# Tuning a Helical Minibinder Against a HEPN Domain

An arginine stands at the edge of a largely hydrophobic patch of helices, offering a positive charge among leucines, valines and aromatic rings. This site belongs to our target, a HEPN domain-containing protein from Peptoniphilaceae, and a 66-residue minibinder lays two helices against it. All structures and binding outcomes here are computer predictions, not measurements.

Target sequence: NKKNNTTLREKLEVVLERFPDELKVVFSEMDPNWKEDTNFIFNFSRRLKDTRNFYTHGANNRINKKRFKTTDEFLSASLVLDFVIYYFVLRSLYGENRNKRIYQYPFLKSKLRK

Starting binder: SRRRRRQRRRIEQQAINILERVEEQERKFRRRARRGGSDGDLEFEFAALFPVRIDAVADLVFLEEA

Here is the predicted structure of the unmutated complex.
Amino acid sequence: NKKNNTTLREKLEVVLERFPDELKVVFSEMDPNWKEDTNFIFNFSRRLKDTRNFYTHGANNRINKKRFKTTDEFLSASLVLDFVIYYFVLRSLYGENRNKRIYQYPFLKSKLRK
Amino acid sequence: SRRRRRQRRRIEQQAINILERVEEQERKFRRRARRGGSDGDLEFEFAALFPVRIDAVADLVFLEEA
Repeated sequence: NKKNNTTLREKLEVVLERFPDELKVVFSEMDPNWKEDTNFIFNFSRRLKDTRNFYTHGANNRINKKRFKTTDEFLSASLVLDFVIYYFVLRSLYGENRNKRIYQYPFLKSKLRK
Repeated sequence: SRRRRRQRRRIEQQAINILERVEEQERKFRRRARRGGSDGDLEFEFAALFPVRIDAVADLVFLEEA
């Protein structure tokens, strides 16, 4: 039975890897050393999966050990996720090429222009 | 194809709805942070929307290039 053979973590990895390299600077919001972590996308995807499971399947700390725990972690992860969503929505709506309108998202624009 | 185009539009609309909710929550967060309020209540509000964000990102895998 091959139904549901792609896990949540695997889907998240694919999306984050497909995210344009030129925009991956947003990962610095989670970890300023993200480029030096060769497993950053895998680890981030695992933390996202653990967090999702923690808040949807009962708060079992023994299973979802890598979940985000602090307000700063939630805010940083939210910024990254929202930026990723914004990019792919704009690409889908306005074409497959690089879309300059992603820099018109106000709070992301202020964070990216540092 | 018509079916794939319909699925794409559904994913897009769900993502847009999520971004609108996020912008509202960020406005609330900035207002509370300026007042020096507790972060505990804000963490709960972000936690409640976090699974929805994660599922929306995972669904973007289906927005493959044409």

Each candidate carries one swap in the binder and is compared with the reference, the best design so far. The starting binder is the first reference.

## 1. L63E

Binder L63, in the loop after the second helix, only grazes target F88 and S92. With glutamate here, predicted binding is reduced. The candidate has no reliable pose, so its contacts cannot be read, but a charge may be a poor substitute for leucine beside an aromatic ring.

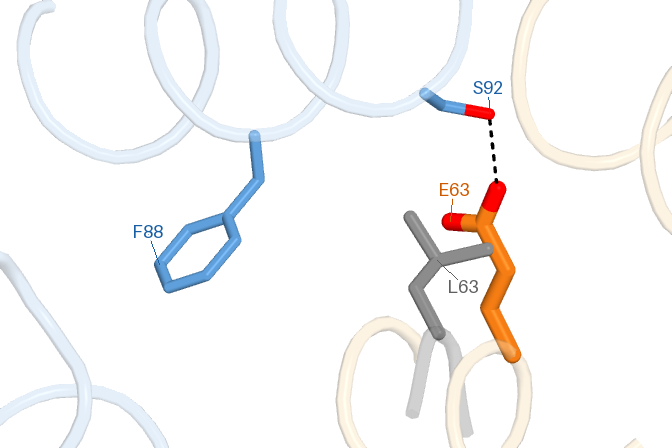
L63E beside target F88 and S92, with the old side chain gray, the new one orange and target residues blue. Here and below, any dashes link polar atoms that lie close in one sampled model; the discussion ignores those that don't recur across predictions.

## 2. R30Y

R30, on the binder's first helix, makes no lasting contact with the target. Tyrosine leaves predicted binding unchanged. It makes none either, which probably explains the tolerance, although contacts farther along the helix reshuffle around target V89, S92 and L93.

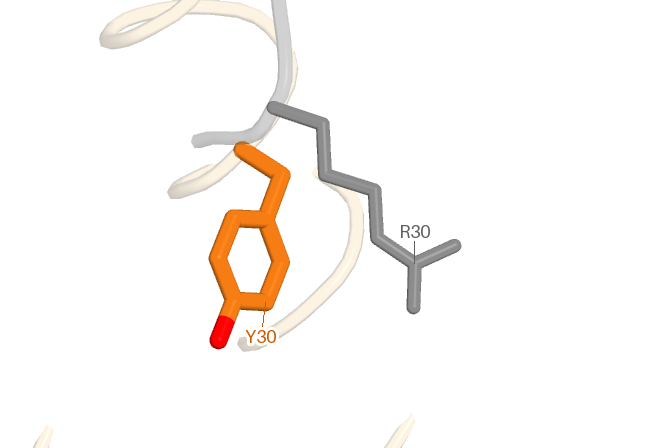
R30Y, with the old binder laid onto the new pose and no target residue near enough to draw.

## 3. E43V

On the binder's second helix, E43 rests against target F74. Predicted binding is unchanged with valine. The new residue packs against both T71 and F74, suggesting that a compact nonpolar group can stand in for glutamate's carbon chain.

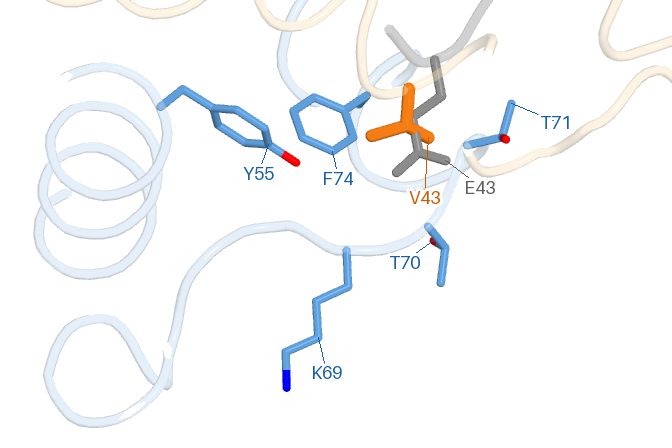
E43V with target Y55, T71 and F74.

## 4. E12Y

Binder E12, in the first helix, hydrogen-bonds to target S92 and packs against S92 and L93. The tyrosine candidate's predicted binding is unchanged. Its ring lies against F88, V89 and S92, and this packing may offset the lost hydrogen bond.

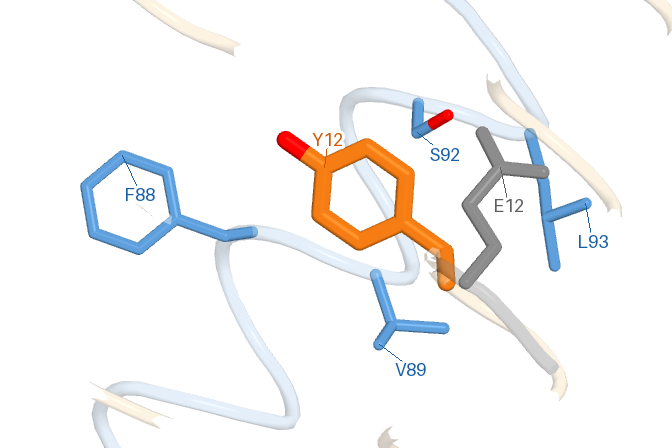
E12Y with target F88, V89, S92 and L93.

## 5. L63G

This swap removes the side chain of binder L63, which brushes target F88 and S92. Predicted binding is reduced, and the complex cannot be modelled with confidence. Since glycine adds no charge, the loss of leucine itself may be what matters.

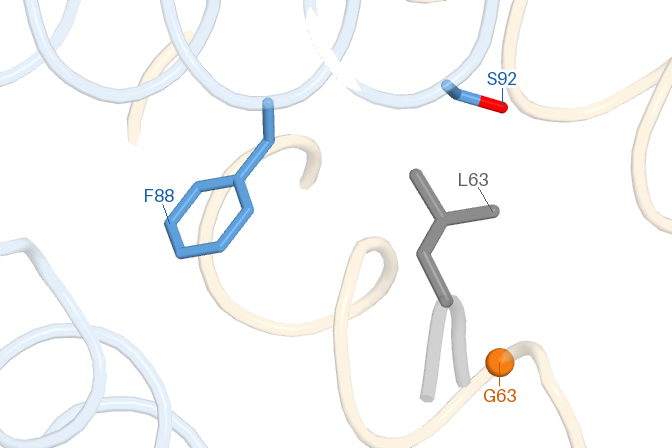
L63G laid onto the earlier design's pose, near target F88 and S92.

## 6. V57L

V57, on the binder's second helix, nestles among target L12, V15, L81 and I85. Lengthening it to leucine reduces predicted binding. Leucine reaches V84 but loses L81, while binder L60 loses target V15. The pocket seems too tight for an extra carbon.

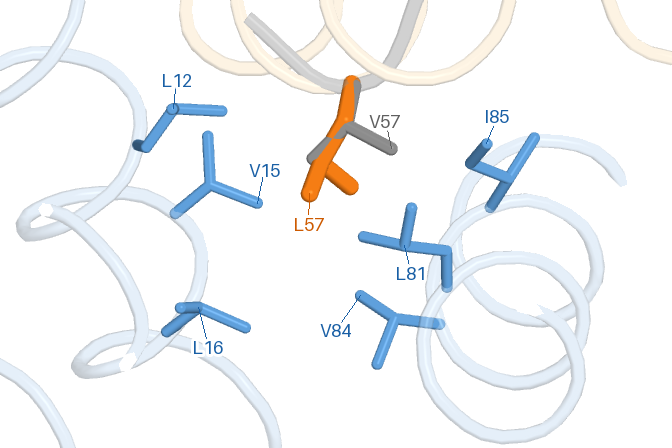
V57L among target L12, V15, L81, V84 and I85.

## 7. D55N

Binder D55, also on the second helix, forms a salt bridge with target R52, the arginine at the patch's edge. With asparagine, predicted binding is unchanged. The amide hydrogen-bonds to R52, so a neutral partner of similar shape apparently suffices.

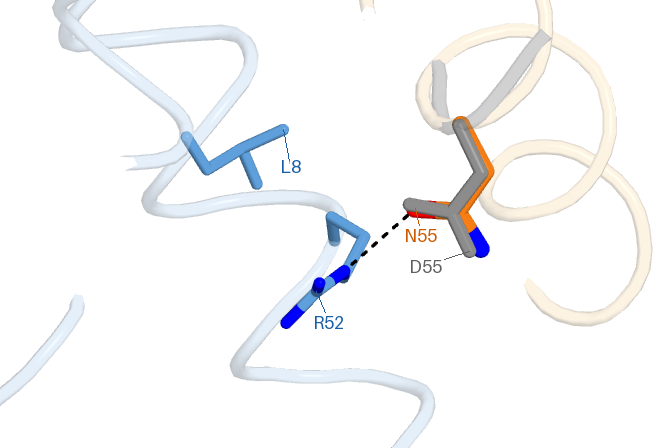
D55N with target L8 and R52.

## 8. D55F

Here phenylalanine replaces binder D55, the charged partner of target R52. The result is reduced predicted binding, with no dependable pose. A plausible reason is that the ring adds bulk and offers no oxygen for the arginine to bond to.

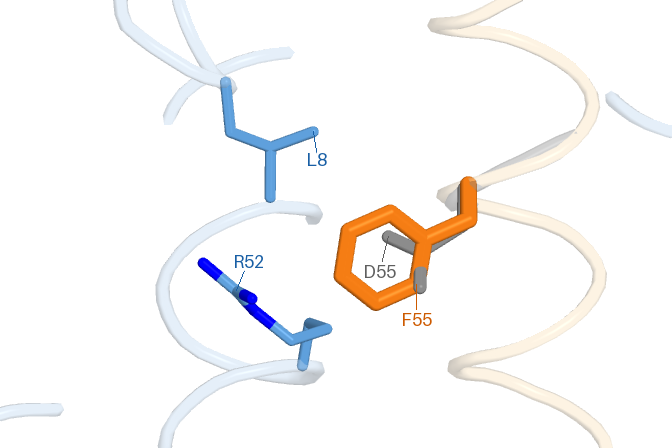
D55F near target L8 and R52.

## 9. D55W

Tryptophan now takes the place of binder D55 opposite target R52. Predicted binding is reduced, and the placement is again uncertain. Aromatic rings can stack against arginine, but this position appears to prefer a small hydrogen-bond acceptor.

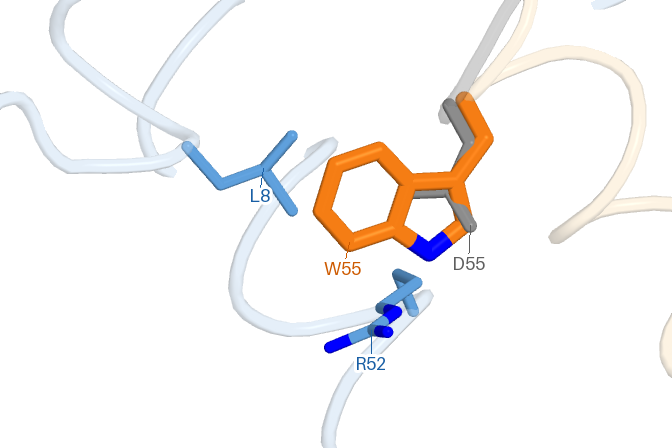
D55W near target L8 and R52.

## 10. V57S

Serine replaces binder V57 in the pocket lined by target L12, V15, L81 and I85. This candidate shows reduced predicted binding. No trustworthy pose emerges, but burying a hydroxyl among side chains that cannot hydrogen-bond to it is likely to be costly.

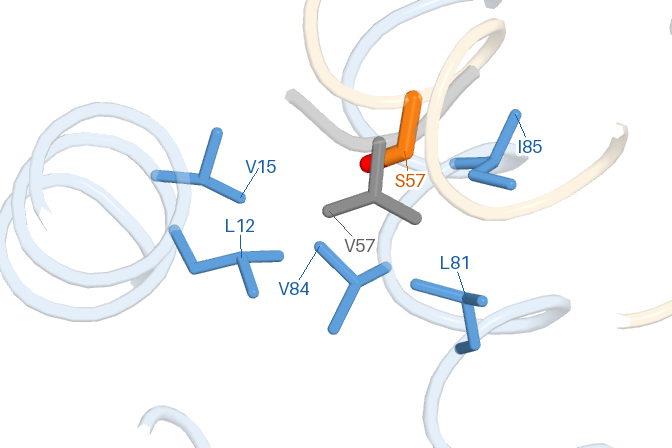
V57S among target L12, V15, L81, V84 and I85.

## 11. F44L

F44, on the binder's second helix, has no consistent target contact in the reference. Leucine leaves predicted binding unchanged. It too stays clear of the target, so the interface probably feels little difference.

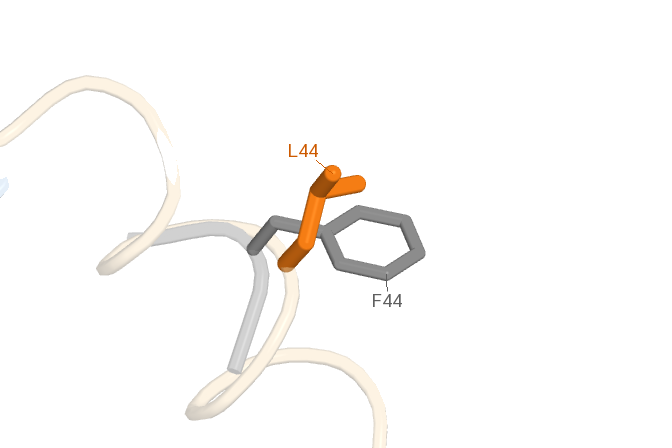
F44L, with no target residue close enough to show.

## 12. E26Q

Binder E26, in the first helix, just reaches target F107. Predicted binding is unchanged with glutamine. The amide skims L79 and D82 instead, and such glancing contacts presumably count for little.

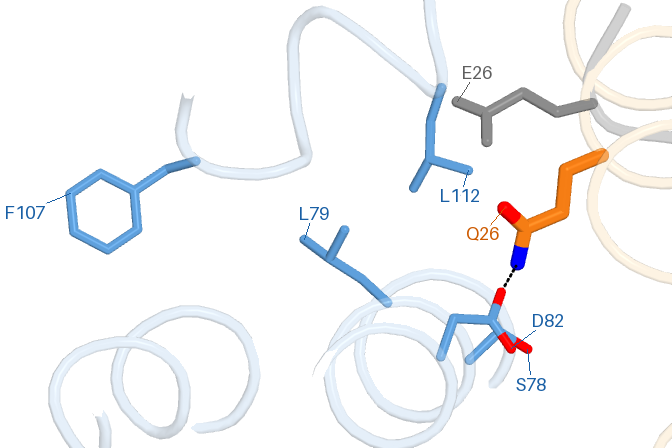
E26Q with target L79, D82 and F107.

## 13. L63D

Aspartate replaces binder L63 and its light contact with target F88 and S92. Predicted binding is reduced, without a credible pose. Glutamate, glycine and aspartate all remove a hydrophobic side chain, though leucine's faint contacts do not fully explain this sensitivity.

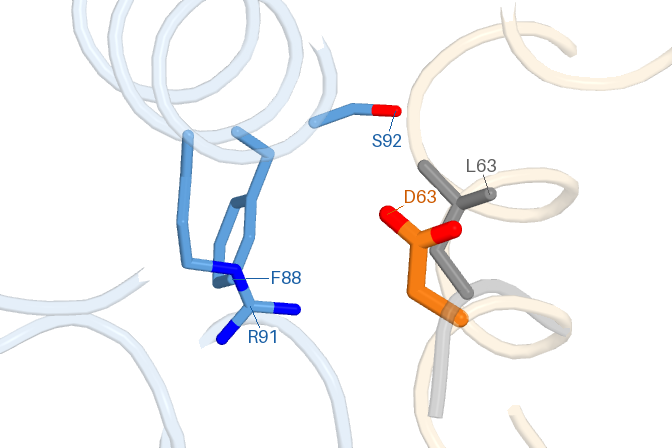
L63D near target F88, R91 and S92.

## 14. A47N

A47, on the binder's second helix, packs against target Y55. Asparagine improves predicted binding. The longer side chain keeps Y55 and also reaches F74, perhaps filling space that alanine leaves open. Other contacts shift too: binder A15 and L19 gain target V89, while binder E12 loses its hydrogen bond to S92. The A47N candidate becomes the reference.

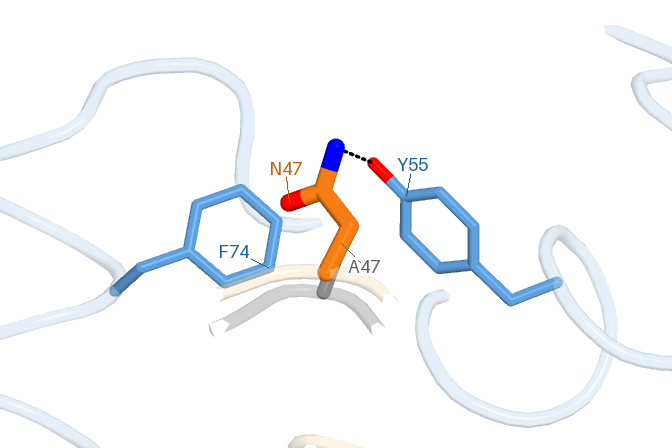
A47N with target Y55 and F74.

## 15. F46Y

This swap adds a hydroxyl to binder F46, which leans on target L75 from the second helix. Predicted binding is reduced relative to the A47N reference. Tyrosine keeps L75 and adds S78, but elsewhere binder E23 loses a salt bridge with target K111 and E12 regains its bond to S92. These mixed changes give no clear cause, although the hydroxyl may be awkward to accommodate.

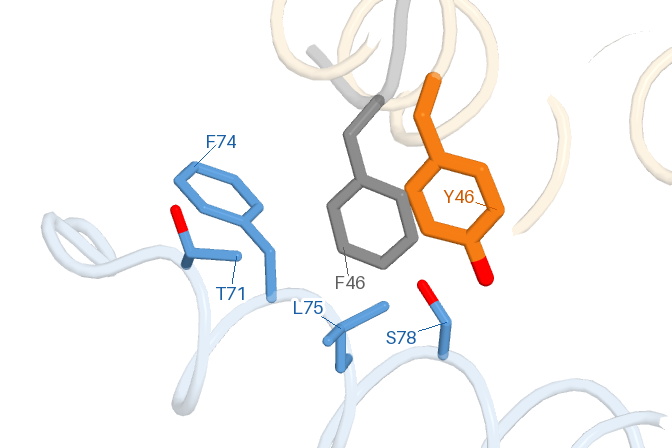
F46Y with target T71, F74, L75 and S78.

## 16. F50L

Binder F50, midway along the second helix, has broad contact with target L48, T51, F68, F74, A77, S78 and L81. With leucine, predicted binding is greatly improved.

Leucine itself packs only against F74 and A77. Binder R53 gains target I85 and binder V61 recovers V14, while binder N47 and P51 lose target Y55 and T56, respectively. The ring may have been too bulky for the helix to settle comfortably, a reminder that more contact need not mean a better fit. The reference now carries both A47N and F50L.

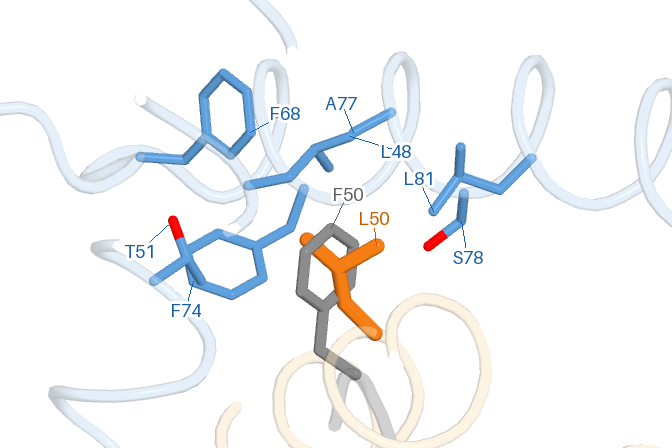
F50L with target L48, T51, F68, F74, A77, S78 and L81.

## 17. E43H

In the updated reference, binder E43 packs against target T71 and hydrogen-bonds to it. Histidine reduces predicted binding. It makes only marginal contact with T71 and loses the bond. Valine, tolerated in the starting design, packs against T71 without such a bond, so the poor fit of the ring may matter as much as the missing bond.

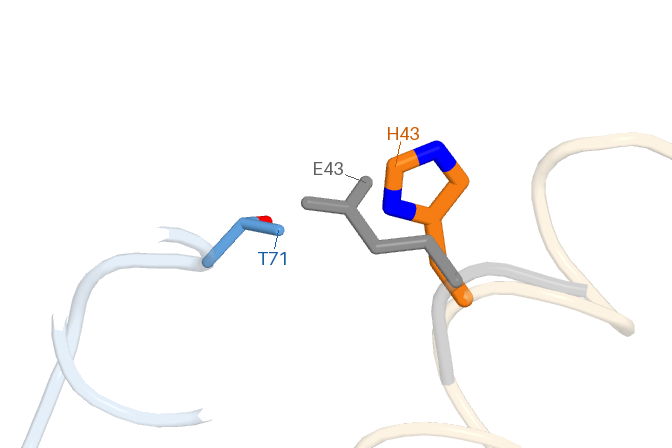
E43H beside target T71.

## 18. V57A

Alanine trims binder V57, which still packs against target L12, V15, L81 and I85. Predicted binding is unchanged. Alanine retains only I85, but neighboring binder A58 gains target L12, possibly compensating. Unlike leucine or serine, both tested in the starting design, alanine adds neither bulk nor polarity. The reference keeps its valine.

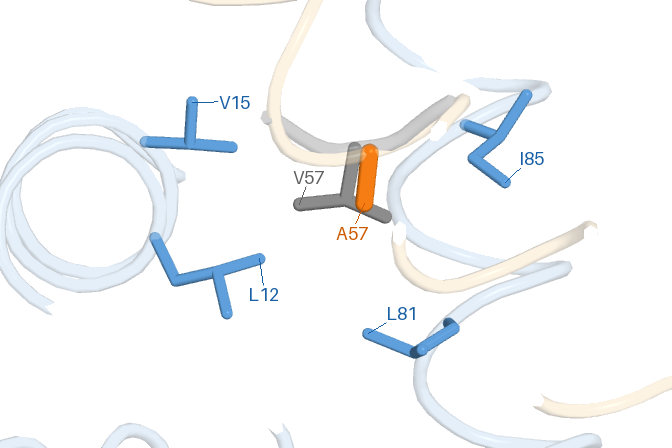
V57A among target L12, V15, L81 and I85.

## What this target wants from a binder

The best design carries A47N and F50L. Its predicted binding is greatly improved over the start, and its interface is modelled with confidence.

Final binder: SRRRRRQRRRIEQQAINILERVEEQERKFRRRARRGGSDGDLEFEFNALLPVRIDAVADLVFLEEA

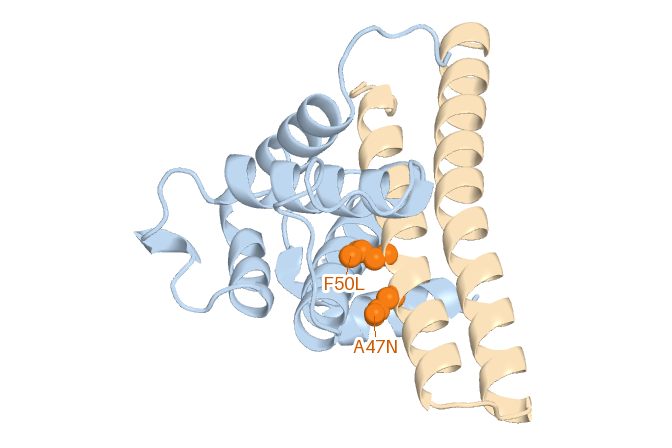
The final complex, with the target pale blue, the binder pale orange and the swapped side chains N47 and L50 as orange spheres.

The binder's second helix carries most of the modelled interface. Near target F74, the predictions favor leucine over phenylalanine at binder position 50 and asparagine over alanine at 47. They also favor phenylalanine over tyrosine at 46, against target L75, and glutamate over histidine at 43, against T71.

Farther along, they favor a small nonpolar residue, valine or alanine, at binder position 57, and a small acceptor, aspartate or asparagine, at 55 facing target R52. Binder I54 and L60 extend the hydrophobic packing, R53 forms a salt bridge with target D82, and A15, I16 and L19 on the first helix cover target Y86, V89 and L93, though none of these positions is varied here. Binder positions 12, 26, 30 and 44 each tolerate the one swap tried.

The predictions argue against aromatic rings at binder position 55, leucine or serine at 57, and acidic residues or glycine in place of L63. Overall, they favor side chains matched to their pockets in size and polarity over those that simply touch more of the target.